# Substitutions in a minibinder against a RelE/ParE family toxin

The target was a type II toxin-antitoxin system RelE/ParE family toxin.

Target sequence: MEQSARKIELVFYRTLAGNEPVRDWLAGLPIENRRIVGQDLQRVQYRWSVGMPLVRPMGKGLFEVRTDLPDKTIARVLFCFHDGELYALHGFIKKSPKTPEPDLKLARERKKEVEHG

Starting binder sequence: SRFLRERRAGEEYLEAMREAIAEARAAGKPIGFLKGVYRHAVDAFKEDDFSDVKTLASQLREIVALQ

Folding the sequences together gives this model.
């Protein structure tokens, strides 16, 4: 009881035009990859409070969940905490072990939109 | 000076965050995510971004309340 975190809502970032880039990115993944990433996103909703290794702090208020995929690539979803919820800001797949700076920059920009919206 | 006052406030926010984490640990609450938030605040402090330290301290307290 005292160790279980409350399930936290995971909200997809929405552009001013009403698009949800992370939702669309997930929908574009091969179905097996989408299922695996979706399972990790669900685990974050229940286990976000534990932190590492599932939830990685990336600096500047960003956090990341990484999903190893069958083709040896790594799916990554960057998110932030705002107003009691987690916001999925940017999803991408890279073979590199480090999160590229352009992806971090995009996520930071979207984080500012969430915090000001 | 203004910089020194802001730095001192930043140090106080970091200390308050450490105390809040210690209290959460003593209460049996998970602290892993909180430590991530604190790491972000330490990084902000090292960059002299004291307003972000303040924001992160407030966020940490909100998270503790959710847990």
């Amino acid at each position: 009881m005292e160790q279980s975190a409350r399930k936290i809502e995971l909200v997809f970032y929405r552009t001013l035009a009403g698009n949800e880039p992370v939702r669309d990115w997930l929908a574009g993944l091969p179905i097996e990859n989408r299922r695996i990433v979706g399972q990790d996103l669900q685990r974050v909703q229940y286990r976000w409070s534990v932190g590492m290794p599932l939830v990685r702090p990336m600096g500047k208020g960003l956090f990341e969940v990484r999903t190893d995929l069958p083709d040896k690539t790594i799916a990554r979803v960057l998110f932030c905490f705002h107003d009691g919820e987690l916001y999925a800001l940017h999803g991408f797949i890279k073979k590199s072990p480090k999160t590229p700076e352009p992806d971090l920059k995009l996520a930071r920009e979207r984080k500012k939109e969430v915090e000001h919206g | 000076s203004r910089f020194l006052r802001e730095r001192r406030a930043g140090e106080e926010y970091l200390e308050a965050m450490r105390e809040a984490i210690a209290e959460a640990r003593a209460a049996g609450k998970p602290i892993g995510f909180l430590k991530g938030v604190y790491r972000h605040a330490v990084d902000a402090f090292k960059e002299d971004d004291f307003s972000d330290v303040k924001t992160l301290a407030s966020q940490l307290r909100e998270i503790v309340a959710l847990q």

All structures and binding outcomes here were computed predictions rather than measurements.

## 1. Gly32 to Glu

In the starting design, which served as the first template, Gly32 of helix 2 made a backbone-to-backbone hydrogen bond with target Ser49. Once Glu replaced it, binding was expected to decrease sharply. The mutant had no reliable docked position and was dropped. Such a close approach of two backbones probably left little room for a side chain.

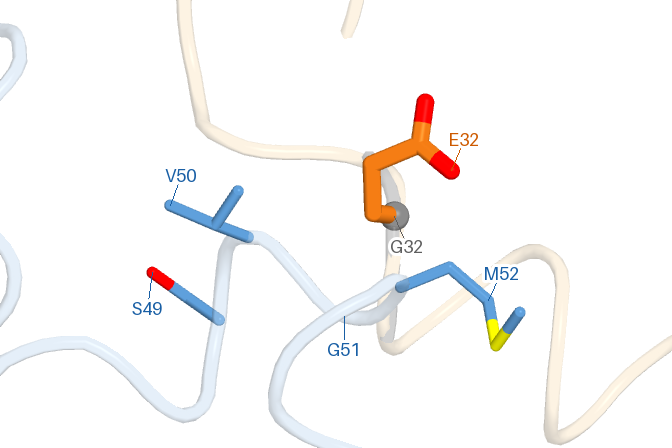
Gly32 to Glu laid onto the template's pose, with the old residue gray, the new one orange and target Ser49, Val50, Gly51 and Met52 blue. The close-ups each come from a single predicted structure, whose polar contacts are dashed; a bond that most other predictions lack is treated as absent in the text.

## 2. His40 to Met, Ser58 to Glu and Gln59 to Phe

Binder His40, in helix 2, lay against target Pro57 and Phe63 and hydrogen-bonded to the target backbone at Gly59, Gly61 and Leu62. In helix 3, Ser58 had no steady partner, while Gln59 touched target Phe81 and hydrogen-bonded to its backbone. Model output showed greatly improved binding, and this mutant became the template.

The binder shifted, losing its backbone hydrogen bonds to target Ser49. Met40 kept most of the histidine's packing without its hydrogen bonds, Glu58 grazed target Phe81, and Phe59 settled among target Ile8, Trp48, Phe63, Phe81 and Leu86. Binder Phe33 and Val37 reached target Pro57 and Phe63 respectively, and binder Asp52 formed a salt bridge with target Lys111. Burying a ring in a hydrophobic patch plausibly helped, but no substitution could be credited separately.

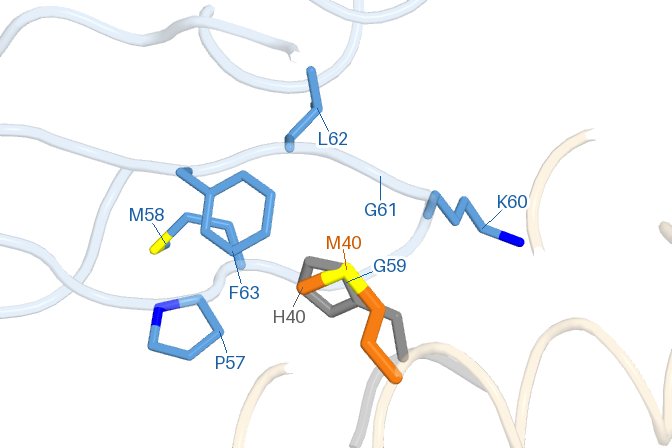
His40 to Met beside the target stretch from Pro57 to Phe63.

## 3. Ala22 to Arg, Phe33 to Ile and Asp43 to Glu

Binder Phe33, in helix 2, rested on target Trp48, Val55, Pro57 and Phe63, whereas Ala22 in helix 1 and Asp43 in helix 2 made no steady target contact. Basically, these substitutions pushed predicted binding downward, and the template stayed. Ile33 retained only target Trp48 and Pro57, and the other two remained off the interface. Reduced packing was a likely cause, though it was not isolated.

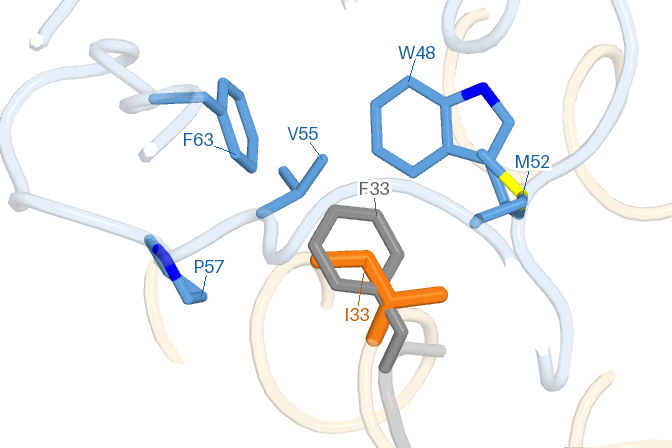
Phe33 to Ile with target Trp48, Val55, Pro57 and Phe63.

## 4. Glu58 to Tyr

Binder Glu58 only brushed target Phe81. The Tyr mutant was predicted to show much weaker binding than the template and was set aside. Tyrosine made the same marginal contact, so the contacts did not explain the loss.

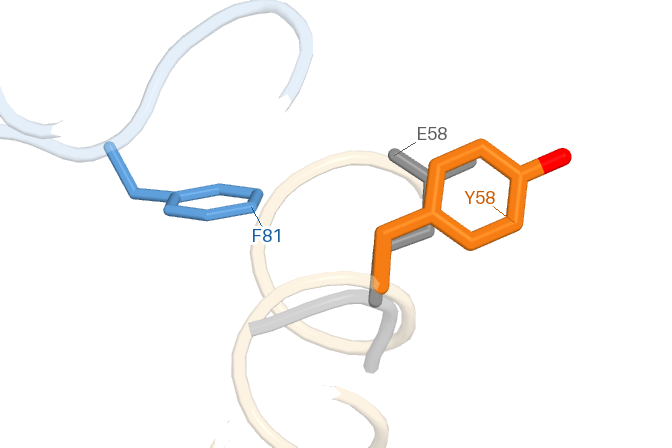
Glu58 to Tyr near target Phe81.

## 5. Phe33 to Val, Leu56 to Gly and Leu66 to Lys

Binder Phe33 covered the patch around target Trp48 and Val55. In helix 3, Leu56 touched target Phe63, and Leu66 lay against target Arg6, Lys7, Ile8 and Tyr46. With all three replaced, binding was expected to fall far below that of the template, which was retained. No dependable complex emerged. Each substitution removed hydrophobic surface, a plausible cause, but their shares could not be separated.

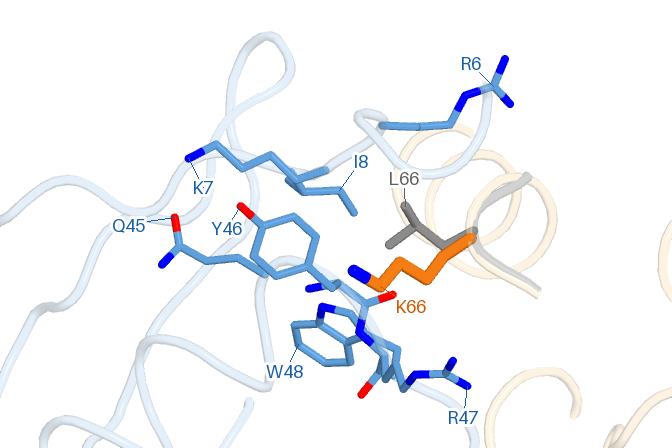
Leu66 to Lys laid onto the template's pose, near target Arg6, Lys7, Ile8 and Tyr46.

## 6. Leu56 to Arg

Binder Leu56 leaned on target Phe63. The model's output for Arg was severely impaired binding, so Leu stayed. The mutant could not be placed with confidence, perhaps because a long, charged side chain was costly to bury against this nonpolar surface.

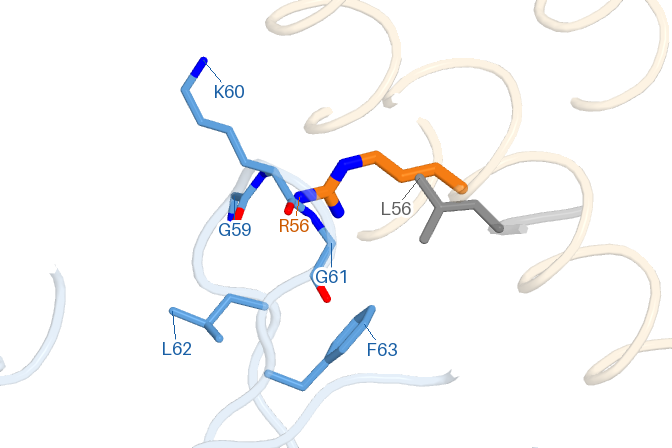
Leu56 to Arg beside the target stretch from Gly59 to Phe63.

## 7. Leu66 to Trp

Near the end of helix 3, binder Leu66 contacted target Arg6, Lys7, Ile8 and Tyr46. In essence, Trp drove predicted binding steeply downward, and it was not kept. The binding geometry became uncertain. The indole was probably too bulky for a site that accommodated leucine, despite also being hydrophobic.

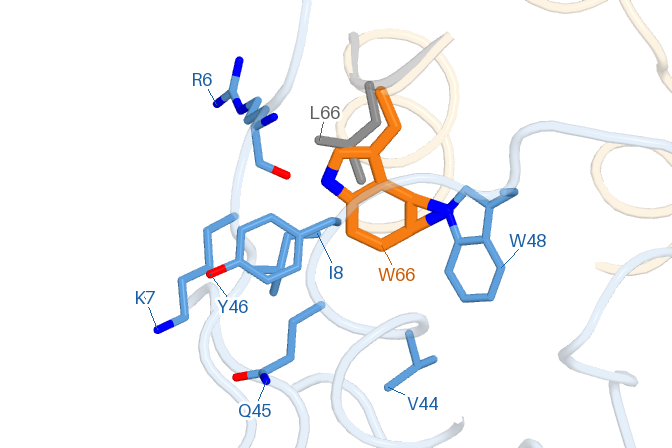
Leu66 to Trp with target Arg6, Lys7, Ile8, Tyr46 and Trp48.

## 8. Phe33 to Trp

The ring of binder Phe33 sat among target Trp48, Val55, Pro57 and Phe63. The Trp mutant was expected to bind far more weakly than the template and was discarded. It found no well-defined placement, suggesting that this hollow could not readily take a larger ring system.

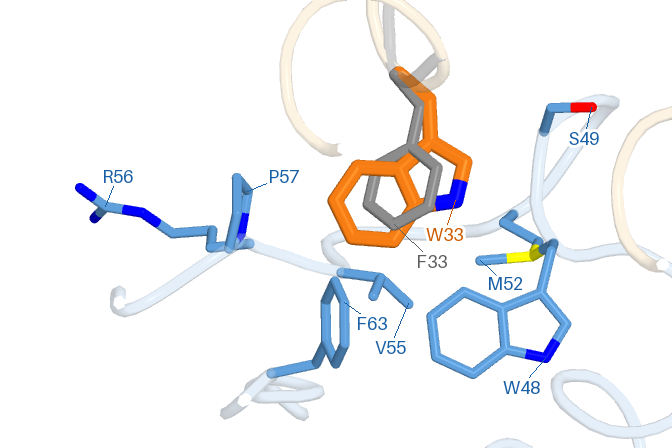
Phe33 to Trp among target Trp48, Val55, Pro57 and Phe63.

## 9. Phe33 to Leu

Here the same binder ring, lying against target Trp48, Val55, Pro57 and Phe63, gave way to a smaller aliphatic side chain. Once Leu was in place, binding was expected to decrease greatly, and the template kept Phe.

Leu33 touched all the old partners as well as target Met52. Elsewhere, however, binder Glu47 lost its salt bridge to target Lys60, and binder Phe59 and Leu66 lost contact with target Ile8 and Lys7 respectively. The flat phenyl ring may have helped seat the whole binder, so touching the same neighbours did not guarantee the same fit.

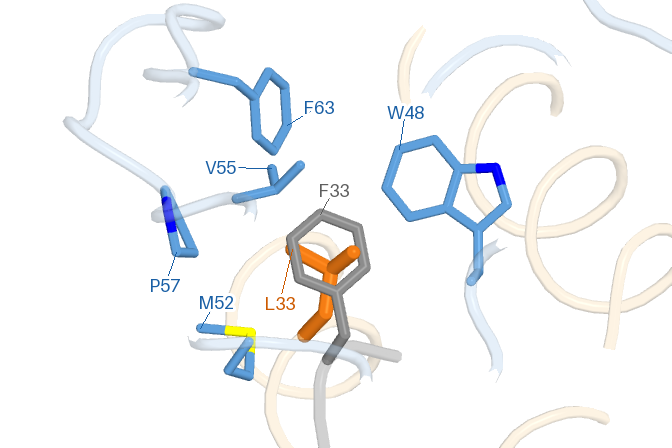
Phe33 to Leu with target Trp48, Met52, Val55, Pro57 and Phe63.

## 10. Glu62 to Ala

Binder Glu62, in helix 3, lay against target Ile8 and Phe81. Model output for Ala indicated improved binding, and this mutant became the template. Ala62 kept both contacts, while binder Ala65 exchanged its packing against target Arg6 for a backbone hydrogen bond to that residue. A methyl group probably suited these nonpolar neighbours because it spared the cost of stripping water from a carboxylate.

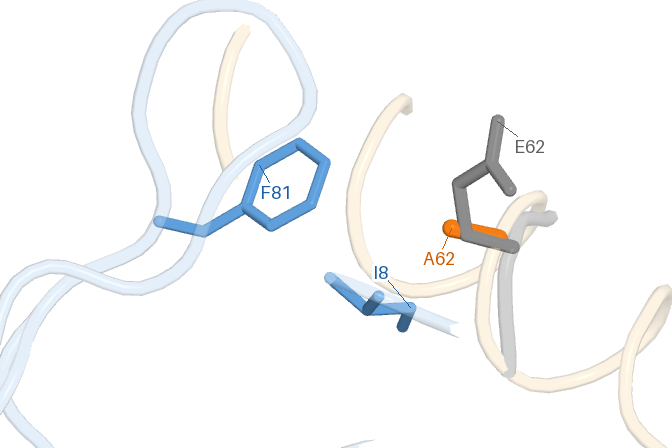
Glu62 to Ala beside target Ile8 and Phe81.

## 11. Glu47 to Lys

Binder Glu47, in helix 2, made only light contact with target Lys60 in this template, although the pair had formed a salt bridge earlier. Basically, reversing the charge pushed predicted binding far downward, so Glu remained. Lys47 had no steady partner, and binder Phe59 lost contact with target Ile8. Repulsion between the lysines was a reasonable explanation, since charges interact even without close packing.

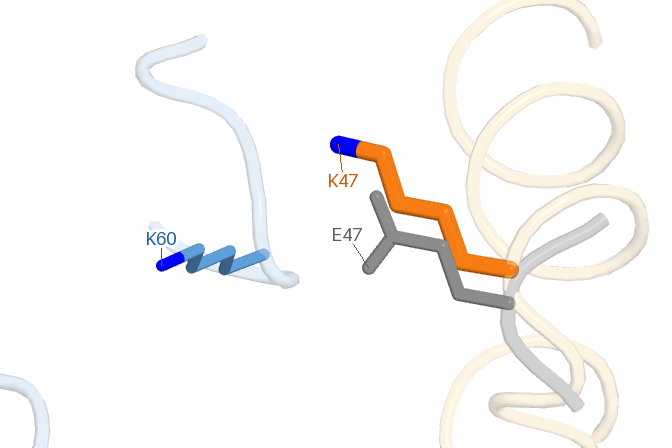
Glu47 to Lys near target Lys60.

## 12. Met40 to Asn, Glu47 to Trp and Phe59 to Val

Binder Met40 covered target Pro57, Gly59, Gly61 and Phe63, binder Glu47 skimmed target Lys60, and binder Phe59 filled the patch around target Trp48, Phe63 and Phe81. The mutant was predicted to show much weaker binding than the template and was abandoned. No credible bound arrangement was found. Losing two hydrophobic anchors and an acidic group together probably contributed, though none could be singled out.

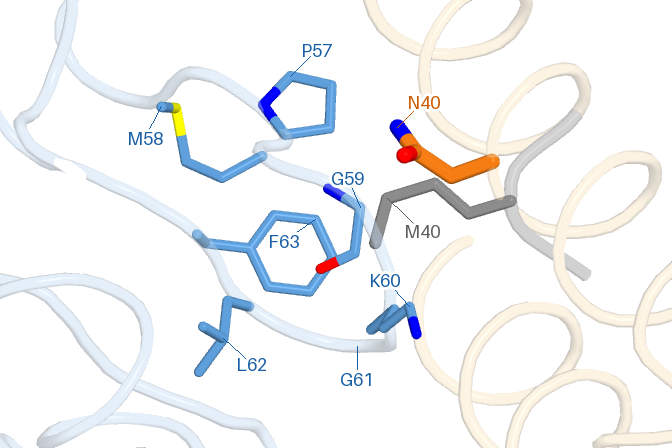
Met40 to Asn with target Pro57, Gly59, Gly61 and Phe63.

## 13. Gly36 to Asp

Binder Gly36, in helix 2, had no steady contact with the target. Once Asp was introduced, binding was expected to increase, and this mutant became the template. Asp36 rested against target Pro57 without forming a salt bridge. The gain may have come from filling a gap or from steadying the helix by replacing a flexible glycine.

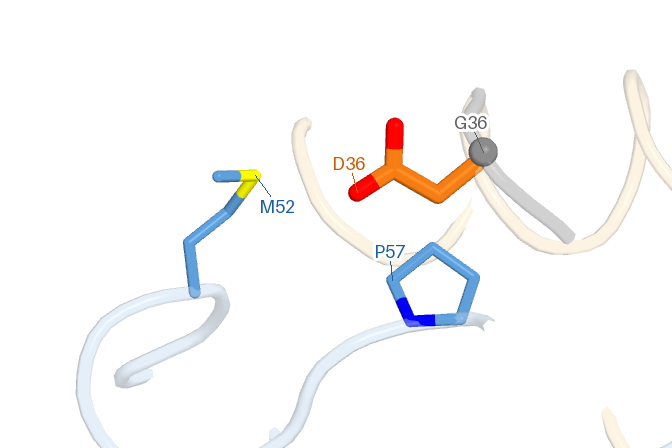
Gly36 to Asp near target Met52 and Pro57.

## 14. Asp52 to Trp

Binder Asp52, in helix 3, formed a salt bridge with target Lys111 but also lay near the like charge of target Glu115. The model returned greatly impaired binding for Trp, and Asp was retained. The mutant lacked a trustworthy docked position. Any relief from repulsion was apparently outweighed by the lost salt bridge, the added bulk or both.

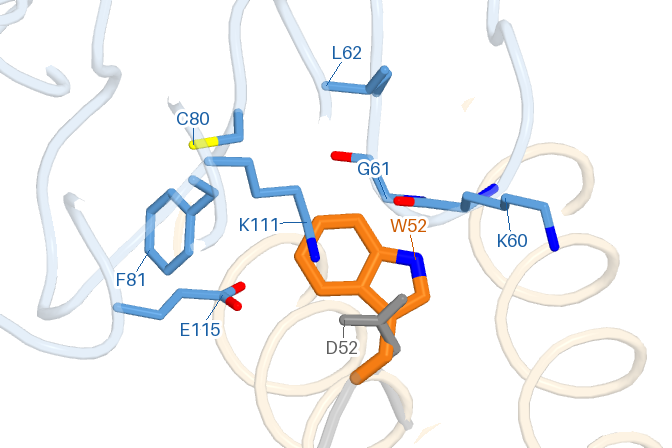
Asp52 to Trp laid onto the template's pose, near target Lys60, Phe81, Lys111 and Glu115.

## 15. Phe33 to Tyr, Asp36 to Tyr and Glu58 to Val

In this template, binder Phe33 touched target Trp48, Val55 and Phe63, binder Asp36 met target Pro57, and binder Glu58 grazed target Phe81. Put simply, the substitutions sent predicted binding sharply downward, and none was carried forward. The complex could not be modelled reliably. Two tyrosines a helical turn apart may have crowded the interface, but the change at position 58 could also have mattered.

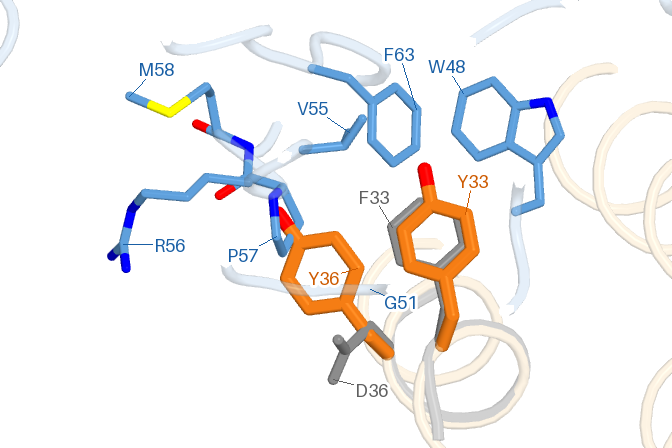
Phe33 to Tyr and Asp36 to Tyr laid onto the template's pose, with target Trp48, Val55, Pro57 and Phe63.

## 16. Lys54 to Arg

Binder Lys54, in helix 3, had no steady target partner. The Arg mutant was predicted to bind about on par with the template, which stayed in place. Arg54 also remained off the interface, although binder Leu66 gained a contact with target Trp48. Keeping the same charge away from the target presumably changed little.

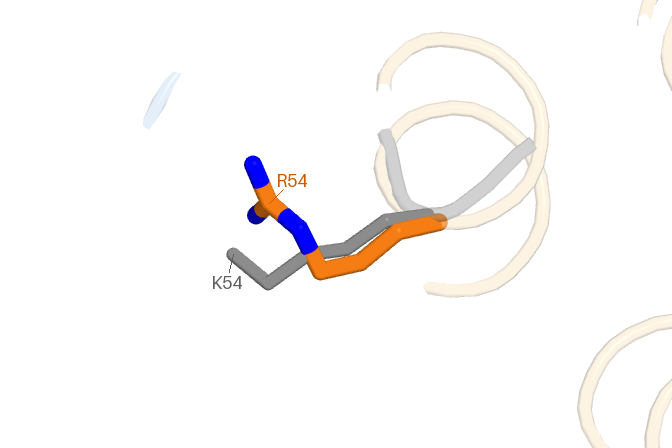
Lys54 to Arg, with no target residue close enough to be drawn.

## 17. Ile63 to Phe

Binder Ile63, in helix 3, rested against target Trp48. With Phe in its place, binding was expected to decrease steeply, and the template kept Ile. No convincing binding mode emerged. A larger, rigid ring may have crowded target Trp48, which already contacted binder Phe33 and Phe59.

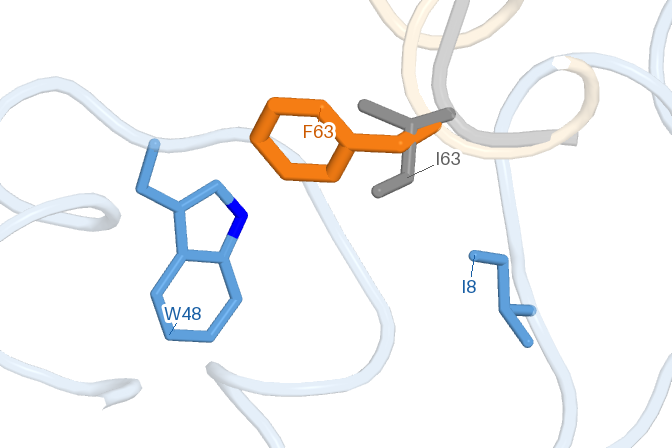
Ile63 to Phe beside target Ile8 and Trp48.

## 18. Glu58 to Arg

Binder Glu58 sat at the rim, just within reach of target Phe81. Model output for Arg showed impaired binding, so Glu stayed. Arg58 made the same glancing contact, which left the loss unexplained. A preference for negative charge was possible, but could not be the whole story, because neutral Tyr had fared worse than Arg, each against its own template.

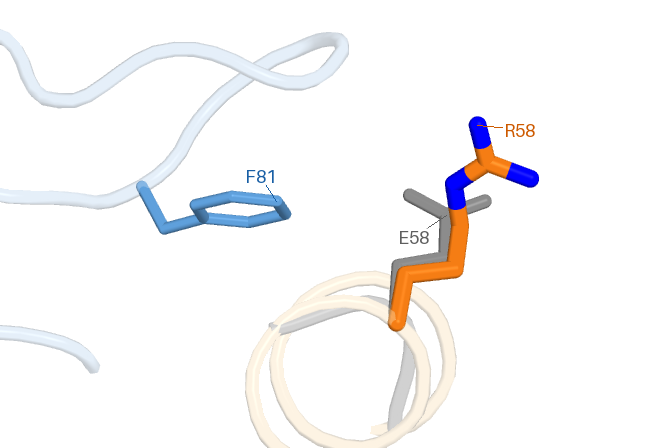
Glu58 to Arg near target Phe81.

## The best design and what the predictions favored

The best design was mutant 13, which carried His40 to Met, Ser58 to Glu, Gln59 to Phe, Glu62 to Ala and Gly36 to Asp. Its interface was modelled with confidence, and its predicted binding was far stronger than that of the starting design.

Final binder sequence: SRFLRERRAGEEYLEAMREAIAEARAAGKPIGFLKDVYRMAVDAFKEDDFSDVKTLAEFLRAIVALQ

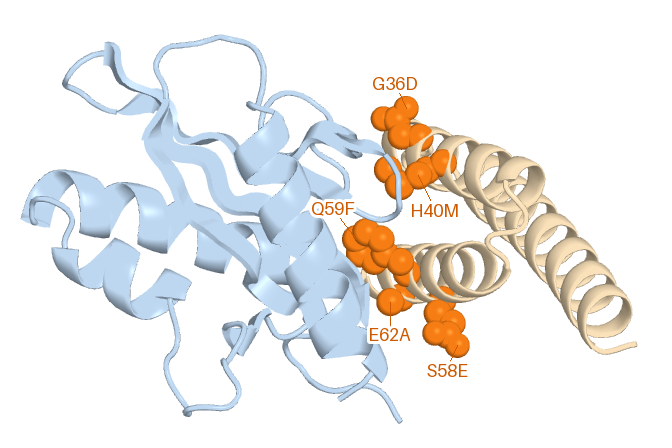
The whole final complex, with the target pale blue, the binder pale orange and the side chains that differ from the start as orange spheres.

The predictions favored a closely fitted hydrophobic face over target Trp48, Phe63 and Phe81. On the binder, Phe33 and Phe59 supplied the rings, supported by Val37, Met40, Leu56 and Ile63, while Leu66 extended the face toward target Ile8 and Tyr46. The evidence for Phe33 was direct, whereas Met40 and Phe59 were only ever changed alongside other residues.

Around that core, the predictions favored a small nonpolar residue at binder position 62, Asp over Gly at 36, and Glu at 58. They also favored acidic residues at binder positions 47 and 52, facing target Lys60 and Lys111 respectively.

The binder changes they disfavored were larger or aliphatic replacements for Phe33, bulky aromatics at 52, 58, 63 or 66, and positive charge at 47, 56 or 58. In the starting pose, they also disfavored Glu at 32, where the binder's backbone met the target's.